The starting design was a nanobody, a single antibody domain of 122 residues, posed against Cas2 from Gluconobacter, a CRISPR-associated endonuclease. Cas2 is best known for working with Cas1 to add new spacers to CRISPR arrays. Structures and outcomes here are computed, not measured: each effect on binding is a prediction drawn from how a structure prediction model judged the interface. Both chains are numbered sequentially from their first residue.

Target sequence, Cas2: MTSWIVSYDLRNAEGSQDYQPLWDYLKAHGAHRVQKSLWFLASPLSAKDLTKMLQSLIHPKDRILVAELVTNSWWVNAMPGTNDWVKANPPSR

Starting nanobody sequence: EVQLQASGGGLVQAGGSLRLSCAASGSFLRLLIRAWYRQSPGKERELVAKSQSRWLTYADSVKGRFTISNDAAKNTVDLQMNSLKPEDTAVYYCNAEVLAIDGGELIVAEVWGQGTQVTVSS

A model of the two together, with the target as the first chain:
Amino acid sequence: MTSWIVSYDLRNAEGSQDYQPLWDYLKAHGAHRVQKSLWFLASPLSAKDLTKMLQSLIHPKDRILVAELVTNSWWVNAMPGTNDWVKANPPSR
Amino acid sequence: EVQLQASGGGLVQAGGSLRLSCAASGSFLRLLIRAWYRQSPGKERELVAKSQSRWLTYADSVKGRFTISNDAAKNTVDLQMNSLKPEDTAVYYCNAEVLAIDGGELIVAEVWGQGTQVTVSS
Repeated sequence: MTSWIVSYDLRNAEGSQDYQPLWDYLKAHGAHRVQKSLWFLASPLSAKDLTKMLQSLIHPKDRILVAELVTNSWWVNAMPGTNDWVKANPPSR
Repeated sequence: EVQLQASGGGLVQAGGSLRLSCAASGSFLRLLIRAWYRQSPGKERELVAKSQSRWLTYADSVKGRFTISNDAAKNTVDLQMNSLKPEDTAVYYCNAEVLAIDGGELIVAEVWGQGTQVTVSS
């Protein structure tokens, strides 16, 4: 299991039913929303394969970035529960 | 191992219709992106139709005539081809990205089916 940063830029409104598969995936895998369009997600997938998995749930022209969350990371005013999530899903390095 | 089996090709008169079907089999968890490509002799393989989430993409040359559809329960992706033209003559290939386990690792892999010939006579 690796802890990932997931960031996206969706061309349709996030409240659209068109993105329900993305929200269902994030919920089912215990993802935590840190910022409006940025989540922490634990996954055994590589960065490449997690990107392909998430890309399959969004518009072909939507933007998505996946990066490893490492111990040398810092945030200010993250959404509530971020510190608890990282404690439960610590970076591997 | 995942295999894609394309079927439904054949010979048809111009203006006619064919329905191609692609069935996935083997050990995989789910199909992600599904697509149909085609290749005519002497030309590069080109995308015909792609299904990604709730969005469908079509080549300009087939818009309004071809329809891609999925059946999640049967793990199939079909291409309904109407108003066929001689220019649609090609070998048609189905393609998918699949979520699978390989050597104990969860991965996303790309898989290609064998081609099915579509010939449209004038």

In the starting model, all three of the binder's CDR loops met the target. From CDR1, L32 lay against the target's M53 and S56, and I33 against S56. CDR2 contributed most of the polar contacts. The side chain of Q52 hydrogen-bonded to the backbone of Q55 and I58, S53 paired backbone to backbone with S56 and also bonded through its side chain to the backbone of L57, and R54 reached the backbone of Q17 beside D18. Next to them, W55 covered D18, Y19, I58, H59 and P60. From CDR3, L106 rested on P44 and L45, while V108 sat against D49 and K52 and made a hydrogen bond to D49 through its own backbone.

The first variant combined R30→K in CDR1 with E97→L in CDR3, and computed binding went up. R30 had made only slight contact with the target's M53 and L57, and K30 made none that held. E97 had grazed K52, whereas L97 settled firmly against it, perhaps because leucine can lie along the nonpolar part of the lysine chain. The two edits were not separated. Both were carried forward.

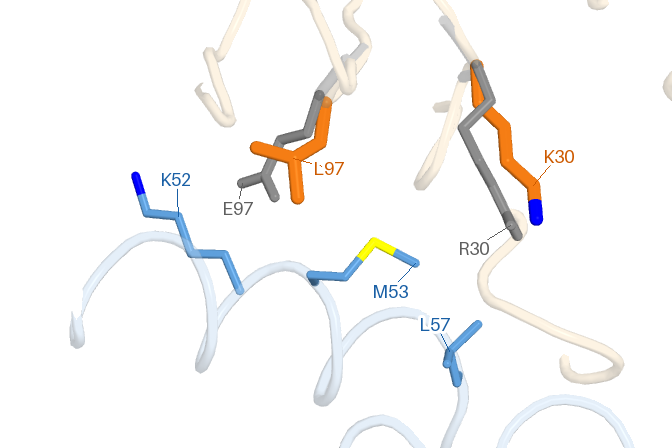
R30→K and E97→L, with the old side chains in gray, the new ones in orange and the target's K52, M53 and L57 in blue. Each close-up shows one of several predicted models, with close polar atoms joined by dashes; a bond that most other predictions lack is treated as absent in the text.

The next variant changed two CDR1 neighbors, L32→T and I33→Y, and was predicted to be strongly damaging. In the best design so far, L32 touched the target's M53 and I33 touched S56. The variant's interface was not modelled reliably enough to read new contacts. Threonine is smaller and more polar than leucine, so it may have offered M53 a poorer surface; the tyrosine's share is unknown. Neither edit was kept.

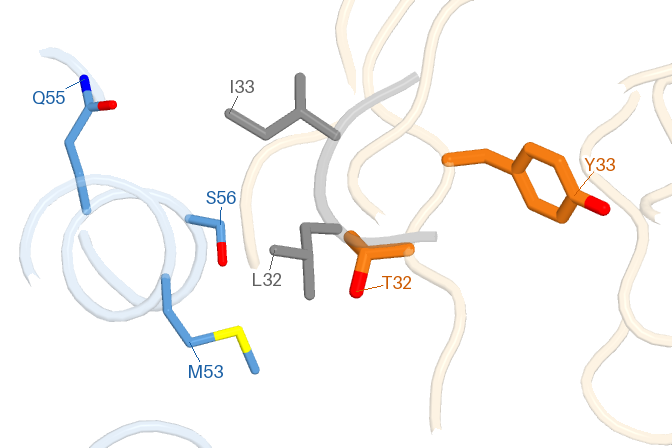
L32→T and I33→Y, shown with the target's M53, Q55 and S56.

W55→N in CDR2 was then tried with I107→R in CDR3, and the pair was predicted to diminish binding severely. W55 had spanned the target's D18, Y19, I58, H59 and P60, while I107 had only brushed L45 and D49. No trustworthy pose emerged for the variant. A likely factor is the loss of a large aromatic surface, which a small polar asparagine cannot replace, though the new arginine may also have contributed. The best design so far was unchanged.

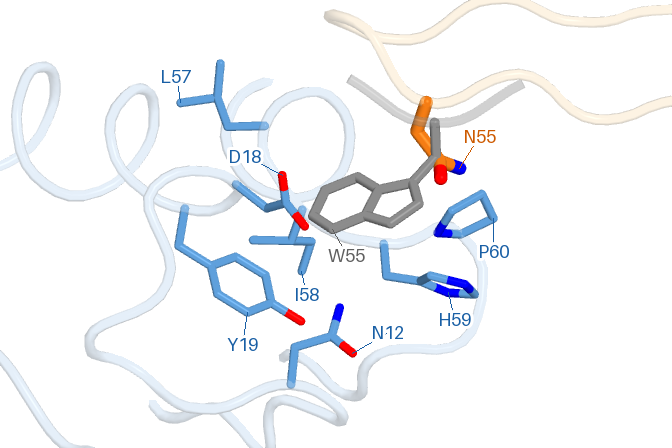
W55→N, with the variant laid onto the earlier design's pose, near the target's N12, D18, Y19, L57, I58, H59 and P60.

Another variant joined L32→P in CDR1 to L106→I in CDR3. Computed binding went down by a wide margin, and the edits were dropped. The leucines had rested on the target's M53 and L45 respectively, but the variant's own contacts could not be assigned with confidence. Proline restricts the backbone, which may have disturbed CDR1. Isoleucine is as hydrophobic as leucine but differently shaped, and its effect could not be isolated.

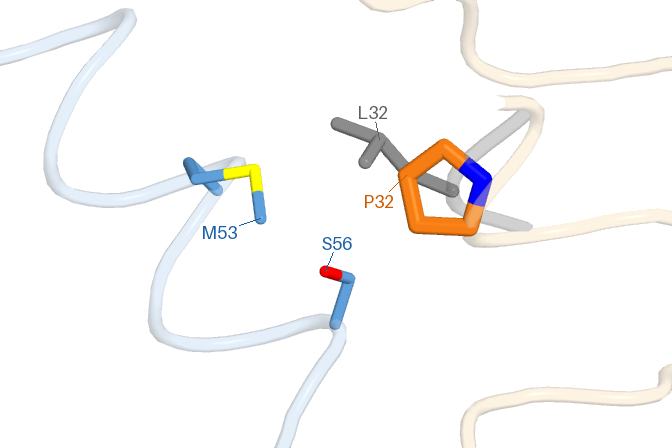
L32→P, shown with the target's M53 and S56.

L29→I in CDR1 came together with L99→E in CDR3, and the combination was predicted to be beneficial. Neither original residue had a lasting contact with the target, and I29 still had none. E99, however, now lay against M53, and the unedited V108 gained contact with L45. The added contacts may account for the gain, although no charged partner for the glutamate was seen. Both edits joined the best design so far.

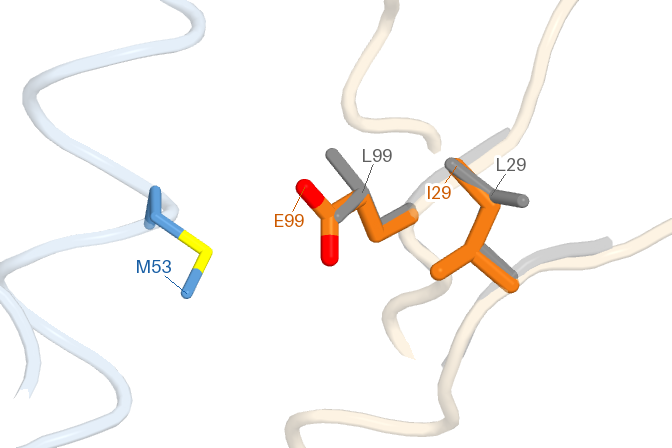
L29→I and L99→E, shown with the target's M53.

Q52→N in CDR2 was paired with L106→F in CDR3, and the result was predicted to be highly deleterious. The side chain of Q52 had bonded to the backbone of the target's Q55 and I58 while touching S56 and P60; L106 had rested on L45. The variant's interface was too uncertain to interpret. Asparagine carries the same amide on a shorter chain, so it may not have reached both partners. The edits were set aside.

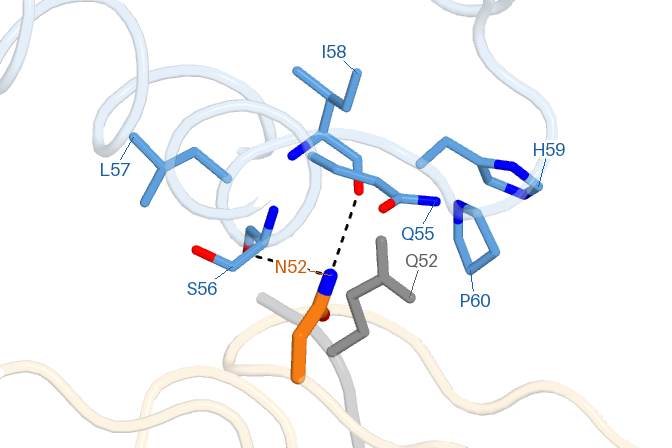
Q52→N, shown with the target's Q55, S56, L57, I58, H59 and P60.

Three edits followed together: L32→I in CDR1, and S53→L and R54→N in CDR2. The variant was predicted to be far weaker than the best design so far, which stayed in place. I32 made only light contact with the target's M53, S56 and L57. L53 touched P21 and L57 but lost the hydrogen bonds to S56 and L57, while N54 lost the bond to Q17 and most of its contact with D18. Leucine's side chain cannot hydrogen-bond, and asparagine lacks arginine's charge, so both CDR2 edits plausibly hurt.

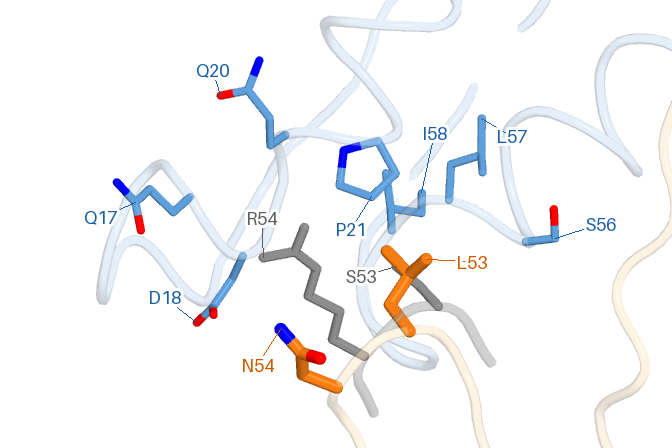
S53→L and R54→N, shown with the target's Q17, D18, Q20, P21, S56, L57 and I58.

The following variant carried I29→L in CDR1 with E105→T and I107→V in CDR3, and was predicted to be neutral. Positions 29 and 105 had no lasting target contact before or after, and position 107 kept the same faint touch on L45 and D49. Edits at positions so lightly engaged with the target might be expected to matter little. None was adopted.

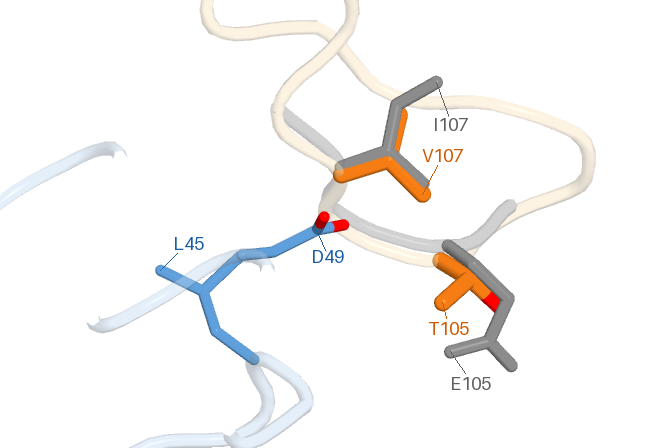
E105→T and I107→V, shown with the target's L45 and D49.

K50→R and S53→N in CDR2 were combined with L106→F in CDR3, and computed binding fell sharply. R50 lost a slight contact with the target's P60. N53 kept a side-chain bond to the backbone of L57 but lost the backbone pairing with S56, and F106 exchanged a firm contact with L45 for light ones with P44, L45 and D49. Phenylalanine's bulkier ring may have fitted poorly there. The best design so far remained as it was.

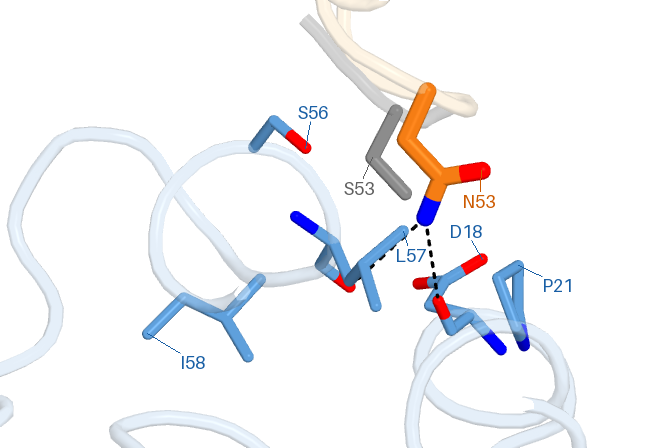
S53→N, shown with the target's D18, P21, S56, L57 and I58.

R54→K in CDR2 was tested with E99→D in CDR3, and the pair was predicted to diminish binding, though less drastically. K54 formed a salt bridge with the target's D18 but gave up the bond to the backbone of Q17 and contact with P21. D99 still touched M53. Elsewhere, S53 lost its bond to L57 and V108 its contact with L45. Lysine keeps the positive charge but has fewer hydrogen-bond donors than arginine, a possible reason for the decline. Neither edit was retained.

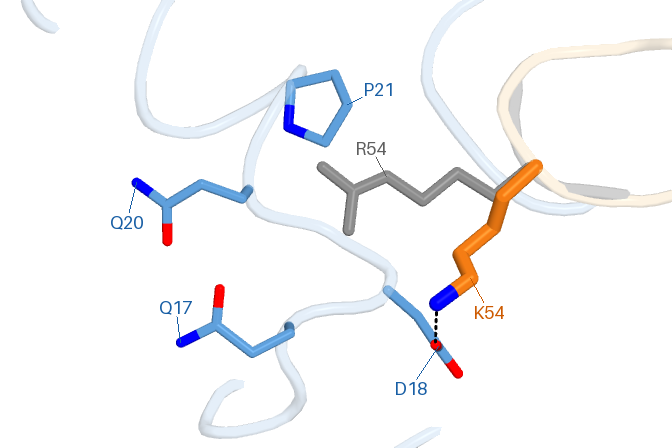
R54→K, shown with the target's Q17, D18, Q20 and P21.

A CDR3 variant brought A100→L, D102→R and I107→V together, and it was predicted to boost binding. The contacts do not explain why. Positions 100 and 102 had no lasting contact with the target before or after, V107 touched L45 and D49 as lightly as I107 had, and V108 even lost its contact with L45. D102→R replaced a negative charge with a positive one, but no new partner appeared. All three edits were carried forward.

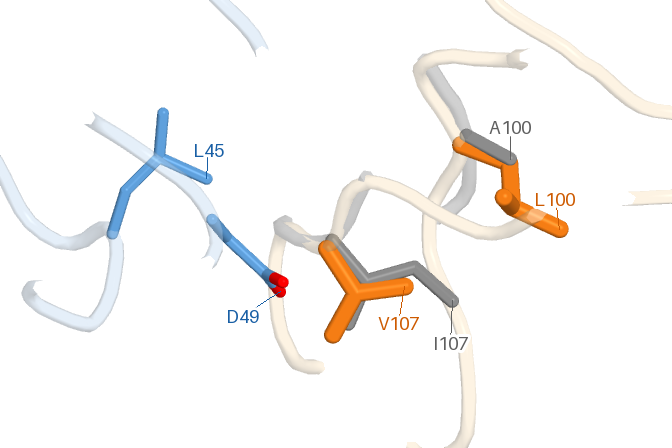
A100→L and I107→V, shown with the target's L45 and D49.

L97→V and L106→F, both in CDR3, were tried next, and the variant was predicted to be severely damaging. V97 lost the contact that L97 had made with the target's K52, and F106 again had only light contact with P44, L45 and D49 where L106 had rested firmly on L45. Valine's shorter side chain may explain the loss at K52. The edits were not kept, and their effects remain entangled.

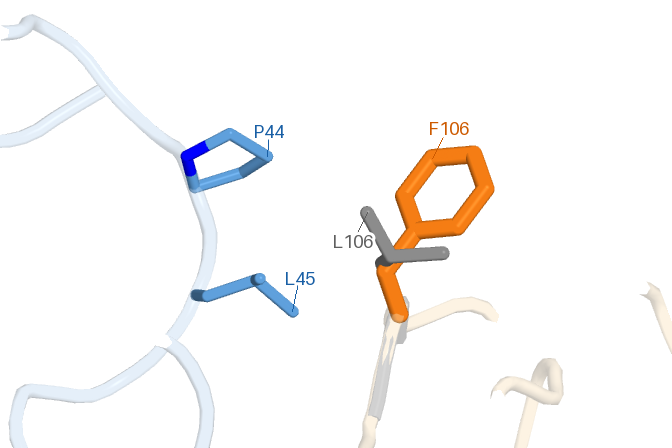
L106→F, shown with the target's P44 and L45.

S53→N in CDR2 then appeared with V107→I in CDR3, and computed binding went down, by a plain rather than a large amount. N53 touched the target's P21 but lost the backbone pairing with S56 and the side-chain bond to L57. R54 gained a salt bridge with D18, which evidently did not compensate. Since I107 kept the same faint contacts as V107, the lost hydrogen bonds are the likelier cause. The best design so far stood.

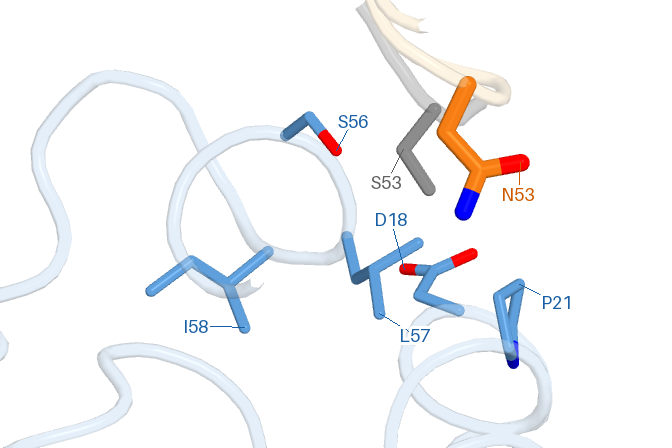
S53→N, shown with the target's D18, P21, S56, L57 and I58.

L32→F in CDR1 was joined by L106→D in CDR3, and the pair was predicted to weaken binding greatly. Yet F32 touched M53, S56 and L57 on the target, more than L32 had, and D106 touched both P44 and L45. V108 gained L45 but lost M53. More contacts did not mean a better prediction; one possible reason is that D106 placed a negative charge against nonpolar residues. Both edits were discarded.

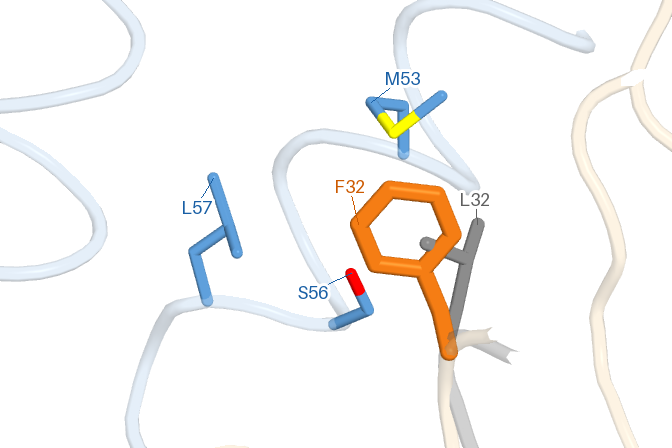
L32→F, shown with the target's M53, S56 and L57.

L32→M in CDR1 accompanied R54→Y in CDR2, and the variant was predicted to be strongly deleterious. M32 met the target's M53 and S56, and Y54 met D18 and P21, so contact was again not lacking at the edited positions. S53, though unedited, lost its bond to the backbone of L57. Tyrosine has no positive charge to set against D18, which may have contributed. The best design so far was left unchanged.

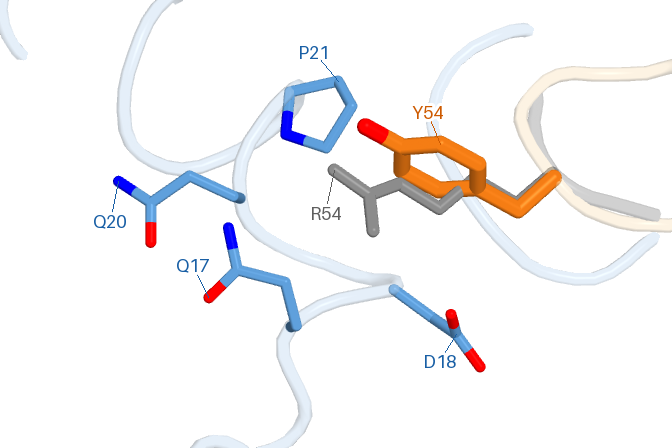
R54→Y, shown with the target's Q17, D18, Q20 and P21.

S53→T in CDR2 was paired with V108→A in CDR3, and computed binding dropped steeply. T53 still touched the target's L57 but lost the hydrogen bonds to S56 and L57, even though threonine also carries a hydroxyl. A108 kept only M53, losing D49, K52 and the backbone bond to D49. R54 gained a salt bridge with D18. Alanine's smaller nonpolar surface may partly explain the result. Neither edit was adopted.

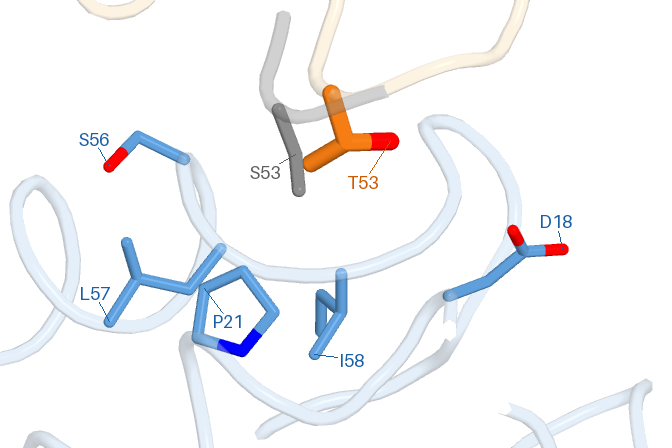
S53→T, shown with the target's D18, P21, S56, L57 and I58.

The overall best was therefore the variant that introduced A100→L, D102→R and I107→V, on top of R30→K, E97→L, L29→I and L99→E. It was predicted to bind far better than the starting design.

Final nanobody sequence: EVQLQASGGGLVQAGGSLRLSCAASGSFIKLLIRAWYRQSPGKERELVAKSQSRWLTYADSVKGRFTISNDAAKNTVDLQMNSLKPEDTAVYYCNALVELIRGGELVVAEVWGQGTQVTVSS

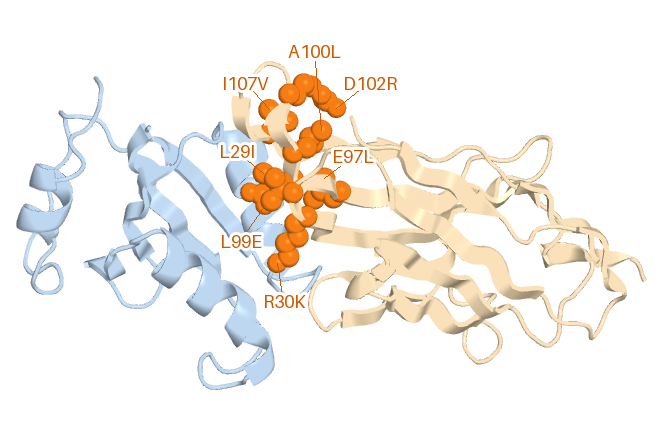
The whole final complex, with the target in pale blue, the binder in pale orange and the side chains that differ from the start as orange spheres.

For this face of Cas2, the predictions favor a binder that keeps its CDR2 core. That means S53, paired with S56 and bonded to L57; Q52, long enough to reach the backbone of Q55 and I58; and W55, a broad aromatic surface over D18, H59 and P60. R54 is favored beside D18: lysine, asparagine and tyrosine all came with losses, and a salt bridge alone did not rescue a variant.

Around this core, the predictions favor medium-sized hydrophobic side chains: L32 on M53, I33 on S56, L97 on K52, L106 on L45, and V108 by D49, K52 and M53. Every replacement tried at L32 or L106 came with a large predicted loss, including other hydrophobic residues, so shape seems to matter as well as greasiness. E99 beside M53 is also favored. Position 107 tolerates isoleucine or valine, while the benefit linked to positions 100 and 102 remains unexplained.

What to avoid, on these predictions, is breaking the hydrogen bonds of S53, shortening Q52, trimming W55, or placing a charge at L106. Most of these edits were tested in combination, so the advice for any single position is provisional, and a larger number of contacts is no guarantee of a better prediction.